Engineer: A glutamate sits on a helix of the target, a bacterial DUF1330 domain-containing protein, facing our nanobody.

The target sequence is: MAAYMILDIEVTDPVGFERYTQLAPHALTAYGGSCVARGGRTETLEGDWVPNRLVILECPDVARAKQWLESPEYREARGLRRQSATTNIVVIDGVA

The starting nanobody is: EVQLVESGGGLVQAGGSLRLSCVASGITIIFDFSAWYRQPPGNERDWVATIYGDTTYYADSVKGRFTVSRDNAKNTLYLQMNSLEPEDTATYYCWDDYYLIWGQGTLVTVSS

Folding the sequences together gives this model.
Amino acid sequence: MAAYMILDIEVTDPVGFERYTQLAPHALTAYGGSCVARGGRTETLEGDWVPNRLVILECPDVARAKQWLESPEYREARGLRRQSATTNIVVIDGVA
Amino acid sequence: EVQLVESGGGLVQAGGSLRLSCVASGITIIFDFSAWYRQPPGNERDWVATIYGDTTYYADSVKGRFTVSRDNAKNTLYLQMNSLEPEDTATYYCWDDYYLIWGQGTLVTVSS
């Protein structure tokens, strides 16, 4: 049963963040994950929430999502992201 | 299918100018977070310039000579290169954040 990670990313250093975007996919793939949606082009259809750069990732399950986040493979990319952006990350079980 | 296609490369003498274009096909994108990179022959790909919203960033080696810009009505990203030097010889690639995609490159050769 798939799990989904939702990242709301406020980019503070775009040049540094470019490097993150180029490194991050490798580690995600290594843990069986894939990107479902990404980019800074969101539209608020109802309510007051205006997210920053919203990213949705799919992983095989919650455990694999957590392993990816703390993984040696992601460590360099994670450091670049934290130096160039402020991020909130949640994970949720999918229904299917 | 989504593609970025660079054009405008060619052979130019030192001191000359070229304008590179990068167009998106397959979808309409706004080049809101985009960049130019270059790969000199036999070397690694180097960052050249970034446009993020209304702000531009440049590598020290090109600052003052190169200008990145966009025209969203034409779905095009540009790199204006002035005062070209032989060291600017490279294949130039555009990159865009929206789909994390790269172009195929356009060759710029600057002769002395």
């Amino acid at each position: 049963m798939a799990a989904y990670m939702i990242l709301d990313i406020e980019v503070t250093d775009p040049v540094g963040f470019e490097r993150y975007t180029q490194l991050a996919p490798h580690a995600l793939t290594a843990y069986g994950g894939s990107c479902v949606a990404r980019g800074g082009r969101t539209e608020t259809l109802e309510g007051d929430w205006v997210p920053n750069r919203l990213v949705i990732l799919e992983c095989p399950d919650v455990a694999r999502a957590k392993q990816w986040l703390e993984s040696p493979e992601y460590r360099e990319a994670r450091g670049l992201r934290r130096q160039s952006a402020t991020t909130n990350i949640v994970v949720i079980d999918g229904v299917a | 299918e989504v593609q970025l296609v660079e054009s405008g490369g060619g052979l130019v003498q030192a001191g000359g100018s070229l304008r590179l274009s990068c167009v998106a096909s397959g979808i309409t994108i706004i080049f809101d977070f985009s960049a130019w990179y270059r790969q000199p022959p036999g070397n690694e790909r180097d960052w050249v310039a970034t446009i993020y919203g209304d702000t531009t960033y440049y590598a020290d080696s090109v600052k003052g000579r190169f200008t990145v810009s966009r025209d969203n009505a034409k779905n095009t990203l540009y790199l204006q290169m002035n005062s070209l030097e032989p060291e600017d010889t490279a294949t130039y690639y555009c990159w865009d954040d929206y789909y994390l995609i790269w172009g195929q490159g356009t060759l710029v050769t600057v002769s002395s």

How do they meet?

Analyst: That glutamate is the target's Glu18, hydrogen-bonded to the binder's Tyr37 and Thr50. The binder's CDR2 covers target Pro14 and Val15, while CDR3 reaches target Thr21, Arg38 and Arg53. Numbering is sequential along each chain. Every structure and binding verdict here comes from computation, with no measurement behind it.

Engineer: What does F33K do in CDR1?

Analyst: It is predicted to bind worse. The binder's Phe33 rests against target Pro14, Phe17 and Glu18, and the lysine variant cannot be placed reliably. A flexible, charged chain probably suits this largely nonpolar patch poorly.

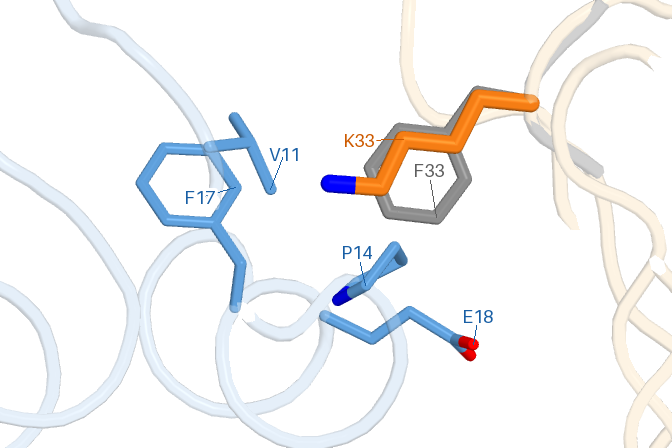
F33K overlaid on the earlier pose near target Pro14, Phe17 and Glu18, with the old side chain gray, the new one orange and target residues blue. Throughout, dashed lines are the polar contacts of just the one model drawn; a bond that most other predictions lack is treated as absent in the text.

Engineer: And T50S+L100M, in CDR2 and CDR3?

Analyst: Predicted binding is far worse, with no dependable pose. The binder's Thr50 bonds to target Glu18, and its Leu100 nestles against target Thr21 and Arg38. Both replacements lack a branch, but the blame cannot be divided.

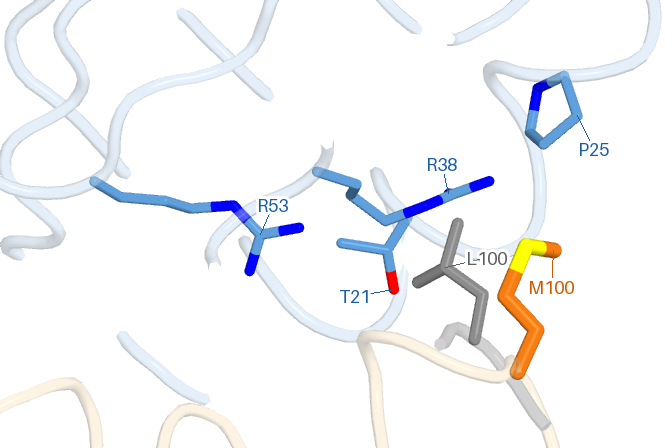
L100M near target Thr21, Pro25, Arg38 and Arg53.

Engineer: How does A35P+L100F fare?

Analyst: It is predicted to bind far worse, and its placement is uncertain. The binder's Ala35 only grazes target Glu18, but proline could distort its backbone. Equally, phenylalanine may fit badly where leucine meets target Thr21 and Arg38.

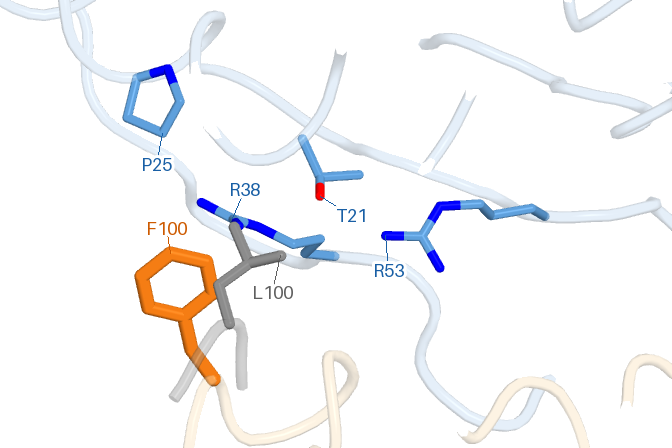
L100F beside target Thr21, Pro25, Arg38 and Arg53.

Engineer: What about Y99T in CDR3?

Analyst: Predicted binding is about the same. The binder's Tyr99 makes a backbone hydrogen bond with target Arg38, which threonine merely brushes, and binder Leu100 loses contact with target Thr21. The contacts don't explain why this costs so little. The starting design stays.

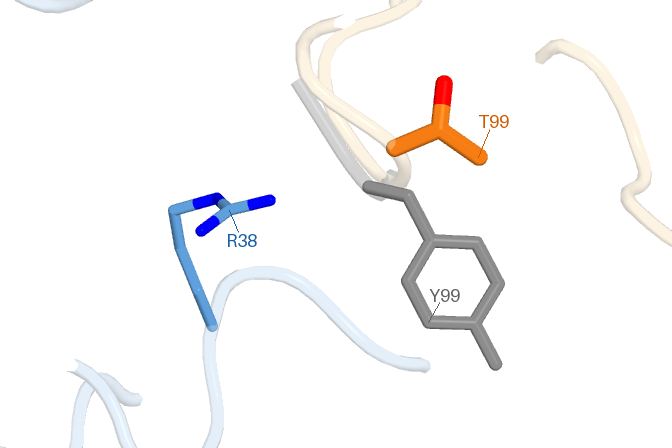
Y99T beside target Arg38.

Engineer: Does Y52F in CDR2 change anything?

Analyst: Hardly anything, in predicted binding. Either ring lies against target Val11 and Pro14, so the hydroxyl looks dispensable. Contacts appear elsewhere, including a backbone bond between binder Asp97 and target Arg38, but the edit is not kept.

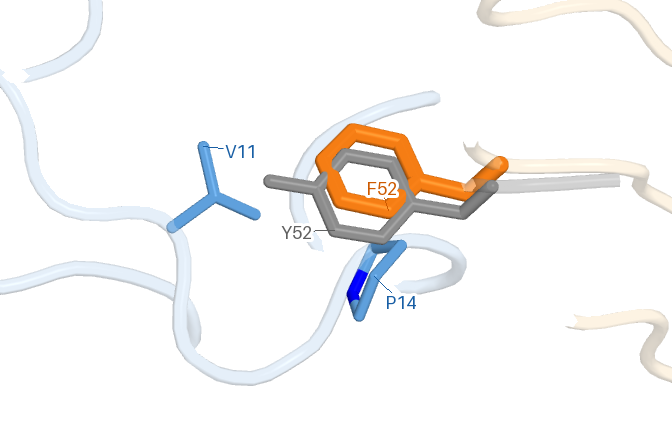
Y52F with target Val11 and Pro14.

Engineer: What comes of Y57F+D97S?

Analyst: The pair is predicted to bind better and becomes the best design so far. The binder's Phe57 covers target Pro14 and Val15 as tyrosine does. In CDR3, Ser97 trades aspartate's salt bridge with target Arg53 for a backbone hydrogen bond. Binder Tyr37 gains packing against target Glu18, and binder Trp95 against target Thr21 and Gln22. The helix may be seated more snugly, though neither edit can be credited alone.

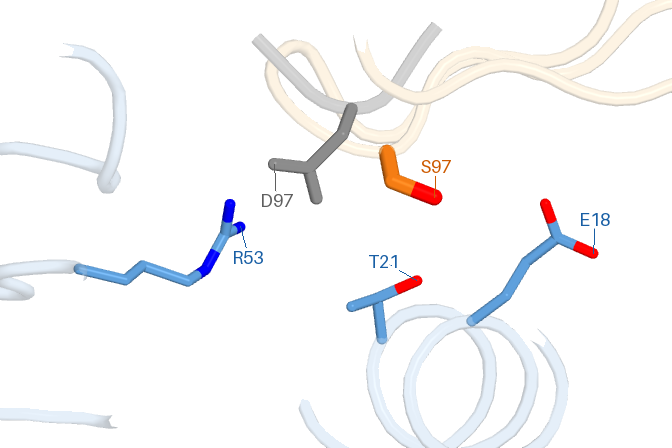
D97S among target Glu18, Thr21 and Arg53.

Engineer: On that design, what does Y52Q do?

Analyst: It is predicted to bind far worse, and no trustworthy pose emerges. Since phenylalanine is tolerated here, the likely loss is the ring, a broad nonpolar face for target Val11 and Pro14 that glutamine cannot offer.

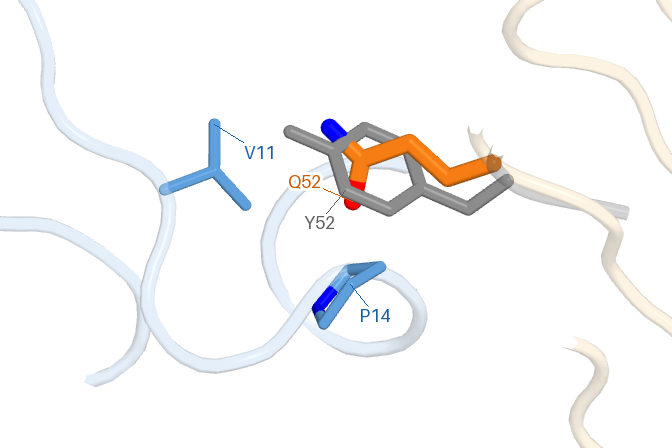
Y52Q near target Val11 and Pro14.

Engineer: And Y98V in CDR3?

Analyst: Predicted binding holds about level, so the edit is dropped. The binder's Tyr98 has a backbone hydrogen bond with target Arg38 and lies against Gly39, Gly40 and Arg53. Valine keeps the bond and the Gly39 contact, suggesting the ring's extra reach adds little.

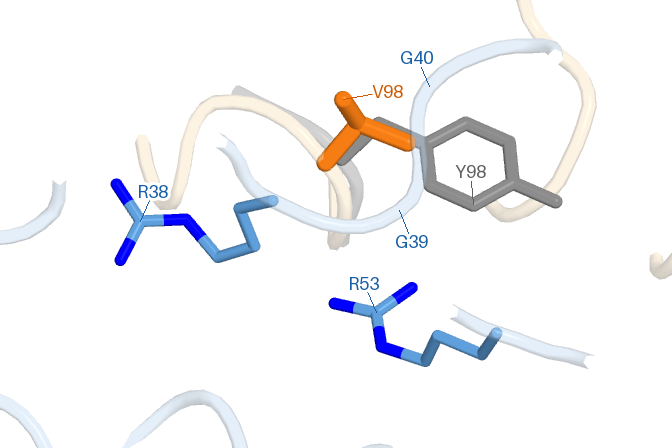
Y98V with target Arg38, Gly39, Gly40 and Arg53.

Engineer: What happens with S34G in CDR1?

Analyst: It is predicted to bind much as before and is not kept. Serine and glycine both only skim target Glu18. Binder Leu100 picks up target Pro25, to no evident benefit.

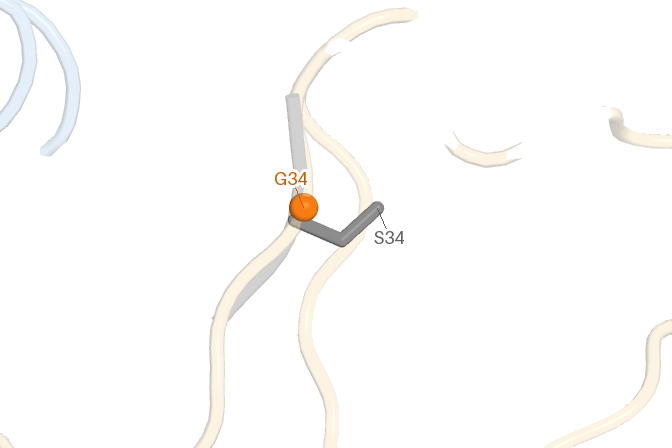
S34G, with no target residue near enough to be drawn.

Engineer: How about Y98N?

Analyst: This one is predicted to bind better, making it the best design so far. The binder's Asn98 retains the backbone bond with target Arg38 and the Gly39 contact, and now hydrogen-bonds to target Arg53. Its amide plausibly suits arginine better than a ring or valine does. Binder Ser97 also gains packing and a hydrogen bond at target Thr21, and binder Leu100 reaches target Pro25.

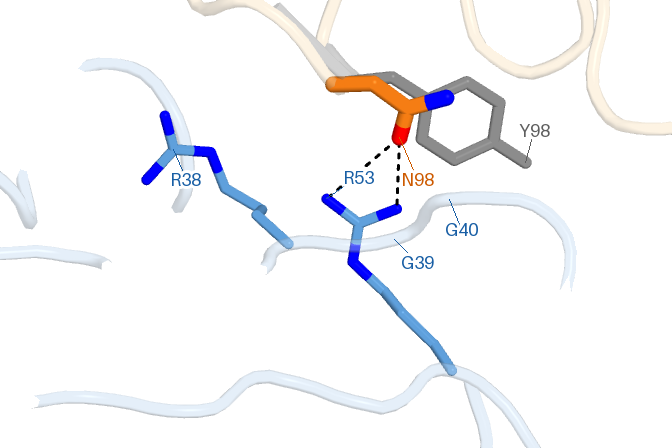
Y98N with target Arg38, Gly39, Gly40 and Arg53.

Engineer: With Asn98 in place, what does T50S+Y52T do?

Analyst: The prediction is far worse binding, with no reliable pose. The edits alter the binder's hydrogen-bond partner for target Glu18 and remove the ring over target Val11 and Pro14. The ring's loss could suffice, judging by Y52Q, but serine may contribute.

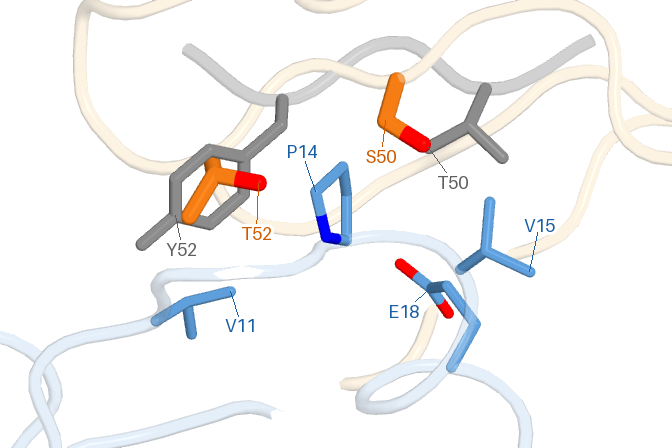
T50S+Y52T near target Val11, Pro14, Val15 and Glu18.

Engineer: And T50R+W95Q?

Analyst: It is predicted to bind far worse. The binder's Arg50 forms a salt bridge with target Glu18 and touches Val15. However, binder Gln95 scarcely reaches Glu18, whereas tryptophan spans target Glu18, Thr21 and Gln22. Binder Phe33 loses target Pro14, binder Trp47 loses target Val15, and binder Ser97 loses its bond to target Thr21. Crowding by arginine, the missing ring, or both may outweigh the charge pair.

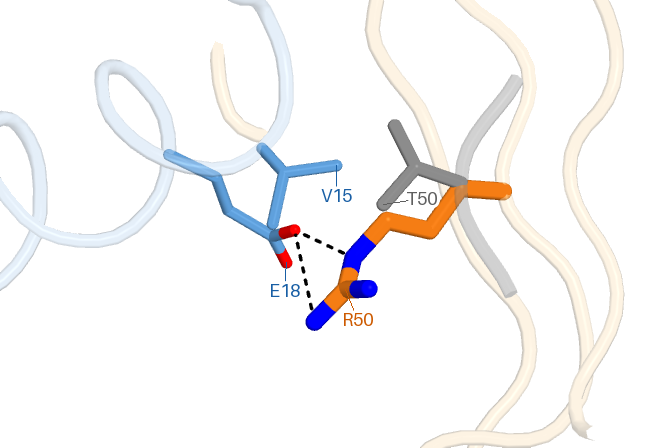
T50R beside target Val15 and Glu18.

Engineer: What does W95F do in CDR3?

Analyst: Predicted binding barely moves, so tryptophan stays. Phenylalanine still lies against target Glu18 and Gln22, although target Thr21 loses both this ring and its hydrogen bond with binder Ser97. A smaller aromatic appears sufficient.

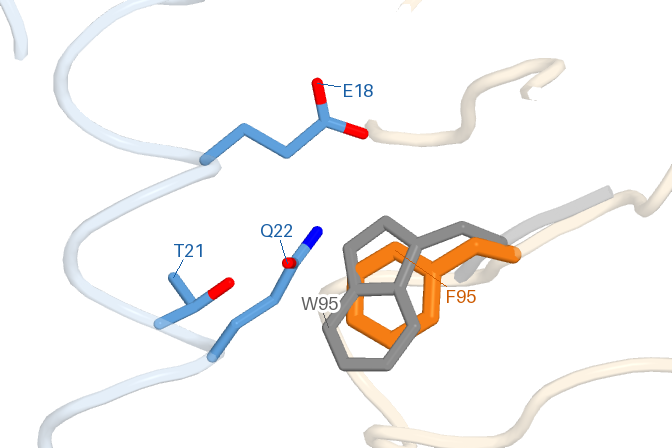
W95F with target Glu18, Thr21 and Gln22.

Engineer: How does I30L+F57Y compare?

Analyst: It is predicted to bind about equally and is not adopted. Either side chain at binder position 30, in CDR1, just grazes target Arg41, and either ring at 57 covers target Pro14 and Val15. This hints that D97S drives the earlier gain, without isolating it.

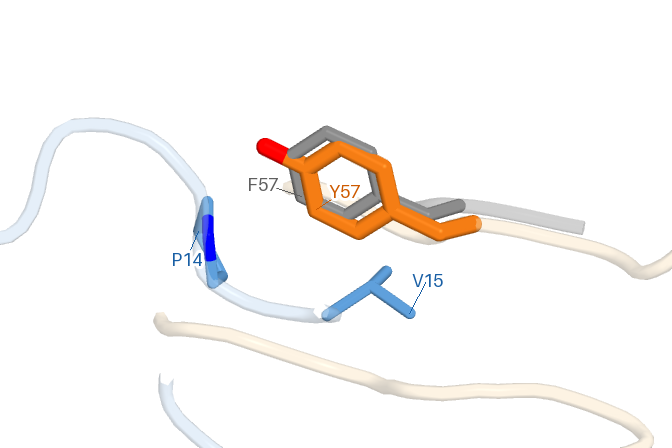
F57Y over target Pro14 and Val15.

Engineer: And L100F by itself?

Analyst: Alone, it is predicted to bind worse. Phenylalanine keeps leucine's contacts with target Thr21 and Pro25 but loses Arg38, and binder Asn98 comes away from target Gly39. Binder Trp95 gains a hydrogen bond to target Thr21, apparently too little compensation. Leucine's compact, branched shape seems to fit between helix and strand better.

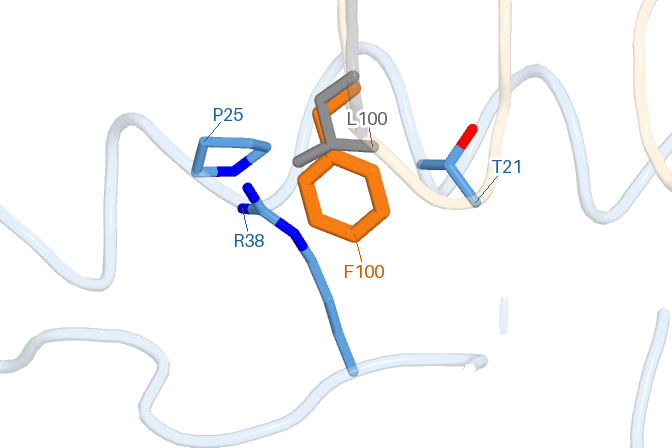
L100F with target Thr21, Pro25 and Arg38.

Engineer: What is the effect of N98S?

Analyst: Worse binding is predicted. The binder's Ser98 only brushes target Arg38, Gly39 and Arg53, losing asparagine's hydrogen bonds, even the backbone one that tyrosine and valine keep. Serine is probably too small to hold the loop in position.

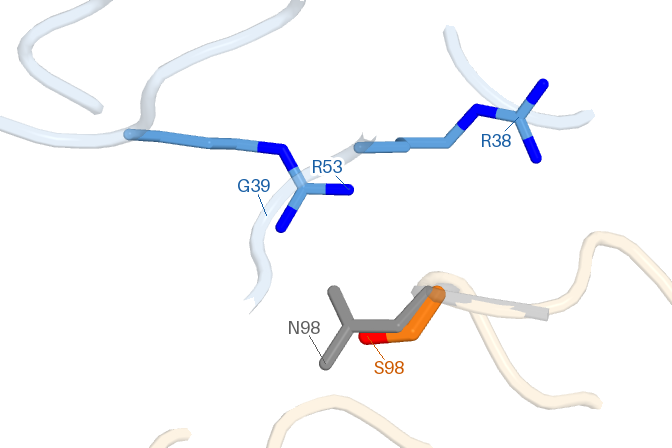
N98S near target Arg38, Gly39 and Arg53.

Engineer: What about F33M?

Analyst: Methionine is predicted to bind worse. In the best design so far, binder Phe33 touches target Pro14, Phe17, Glu18 and Arg53. Methionine keeps only Phe17 and adds Val11. Together with the lysine result, this suggests that a flat, rigid ring matters beyond simple greasiness.

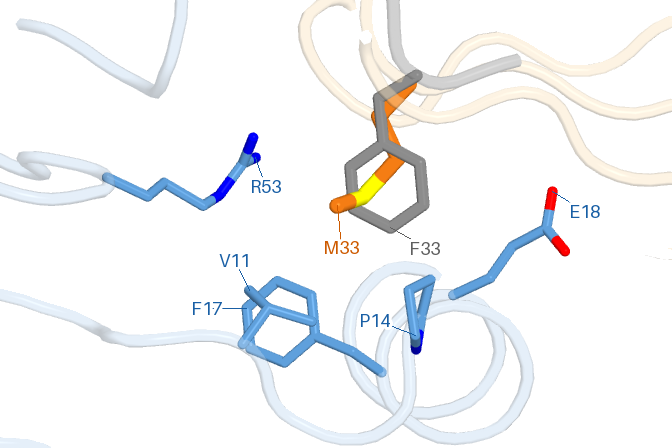
F33M among target Val11, Pro14, Phe17, Glu18 and Arg53.

Engineer: And T50K?

Analyst: It is predicted to bind far worse, and the complex cannot be modelled with confidence. Lysine might seem a natural partner for target Glu18, but it replaces a short side chain already hydrogen-bonded there. As may be true of arginine, it probably lacks room.

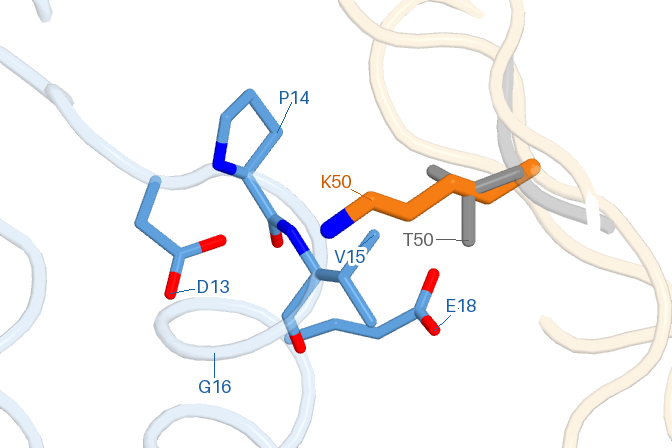
T50K overlaid on the earlier pose near target Pro14, Val15 and Glu18.

Engineer: What does S97N do?

Analyst: It is predicted to bind better and is carried forward. The binder's Asn97 keeps serine's contacts with target Thr21 and the backbone bond with Arg53, adding packing and a hydrogen bond at target Glu18. Binder Phe33 loses its Glu18 contact. A neutral amide can plausibly bridge Glu18 and Thr21, where serine falls short and the original aspartate would face a like charge.

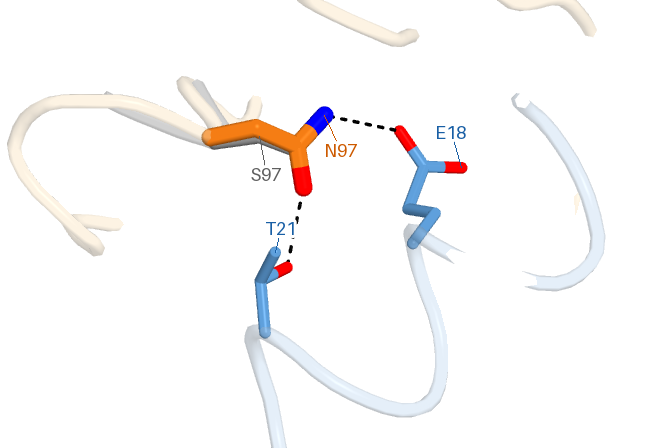
S97N with target Glu18 and Thr21.

Engineer: Which design is best overall?

Analyst: The one from that step, carrying Y57F+D97N+Y98N. It is predicted to bind far better than the start, with a confidently modelled interface.

Its sequence is: EVQLVESGGGLVQAGGSLRLSCVASGITIIFDFSAWYRQPPGNERDWVATIYGDTTFYADSVKGRFTVSRDNAKNTLYLQMNSLEPEDTATYYCWDNNYLIWGQGTLVTVSS

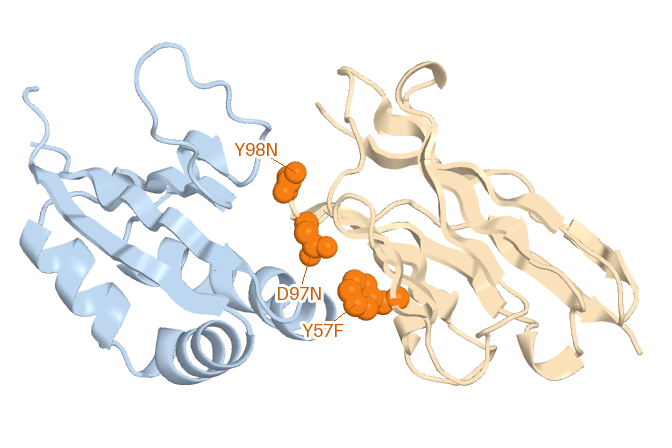
The final complex, with the target pale blue, the binder pale orange and side chains differing from the start as orange spheres.

Engineer: So what does this target want from a binder?

Analyst: The predictions favor neutral hydrogen-bonding partners around target Glu18, supplied by binder Tyr37, Thr50 and Asn97, with another asparagine at 98 engaging target Arg38 and Arg53. They favor aromatic rings at binder positions 33, 52 and 57 over the target's Val11, Pro14, Val15 and Phe17 patch, a ring at 95 along the helix, and leucine at 100 between target Thr21, Pro25 and Arg38. Binder framework residues Trp47 and Trp102 cover target Val15 and Gln22, though no step tests them. Binder positions 30, 34 and 99 tolerate the edits tried.

The predictions argue against long, positively charged side chains at binder position 50, losing the ring at 33 or 52, serine at 98 and phenylalanine at 100. Salt bridges alone are a poor guide here: close fit and well-placed amides appear to count for more.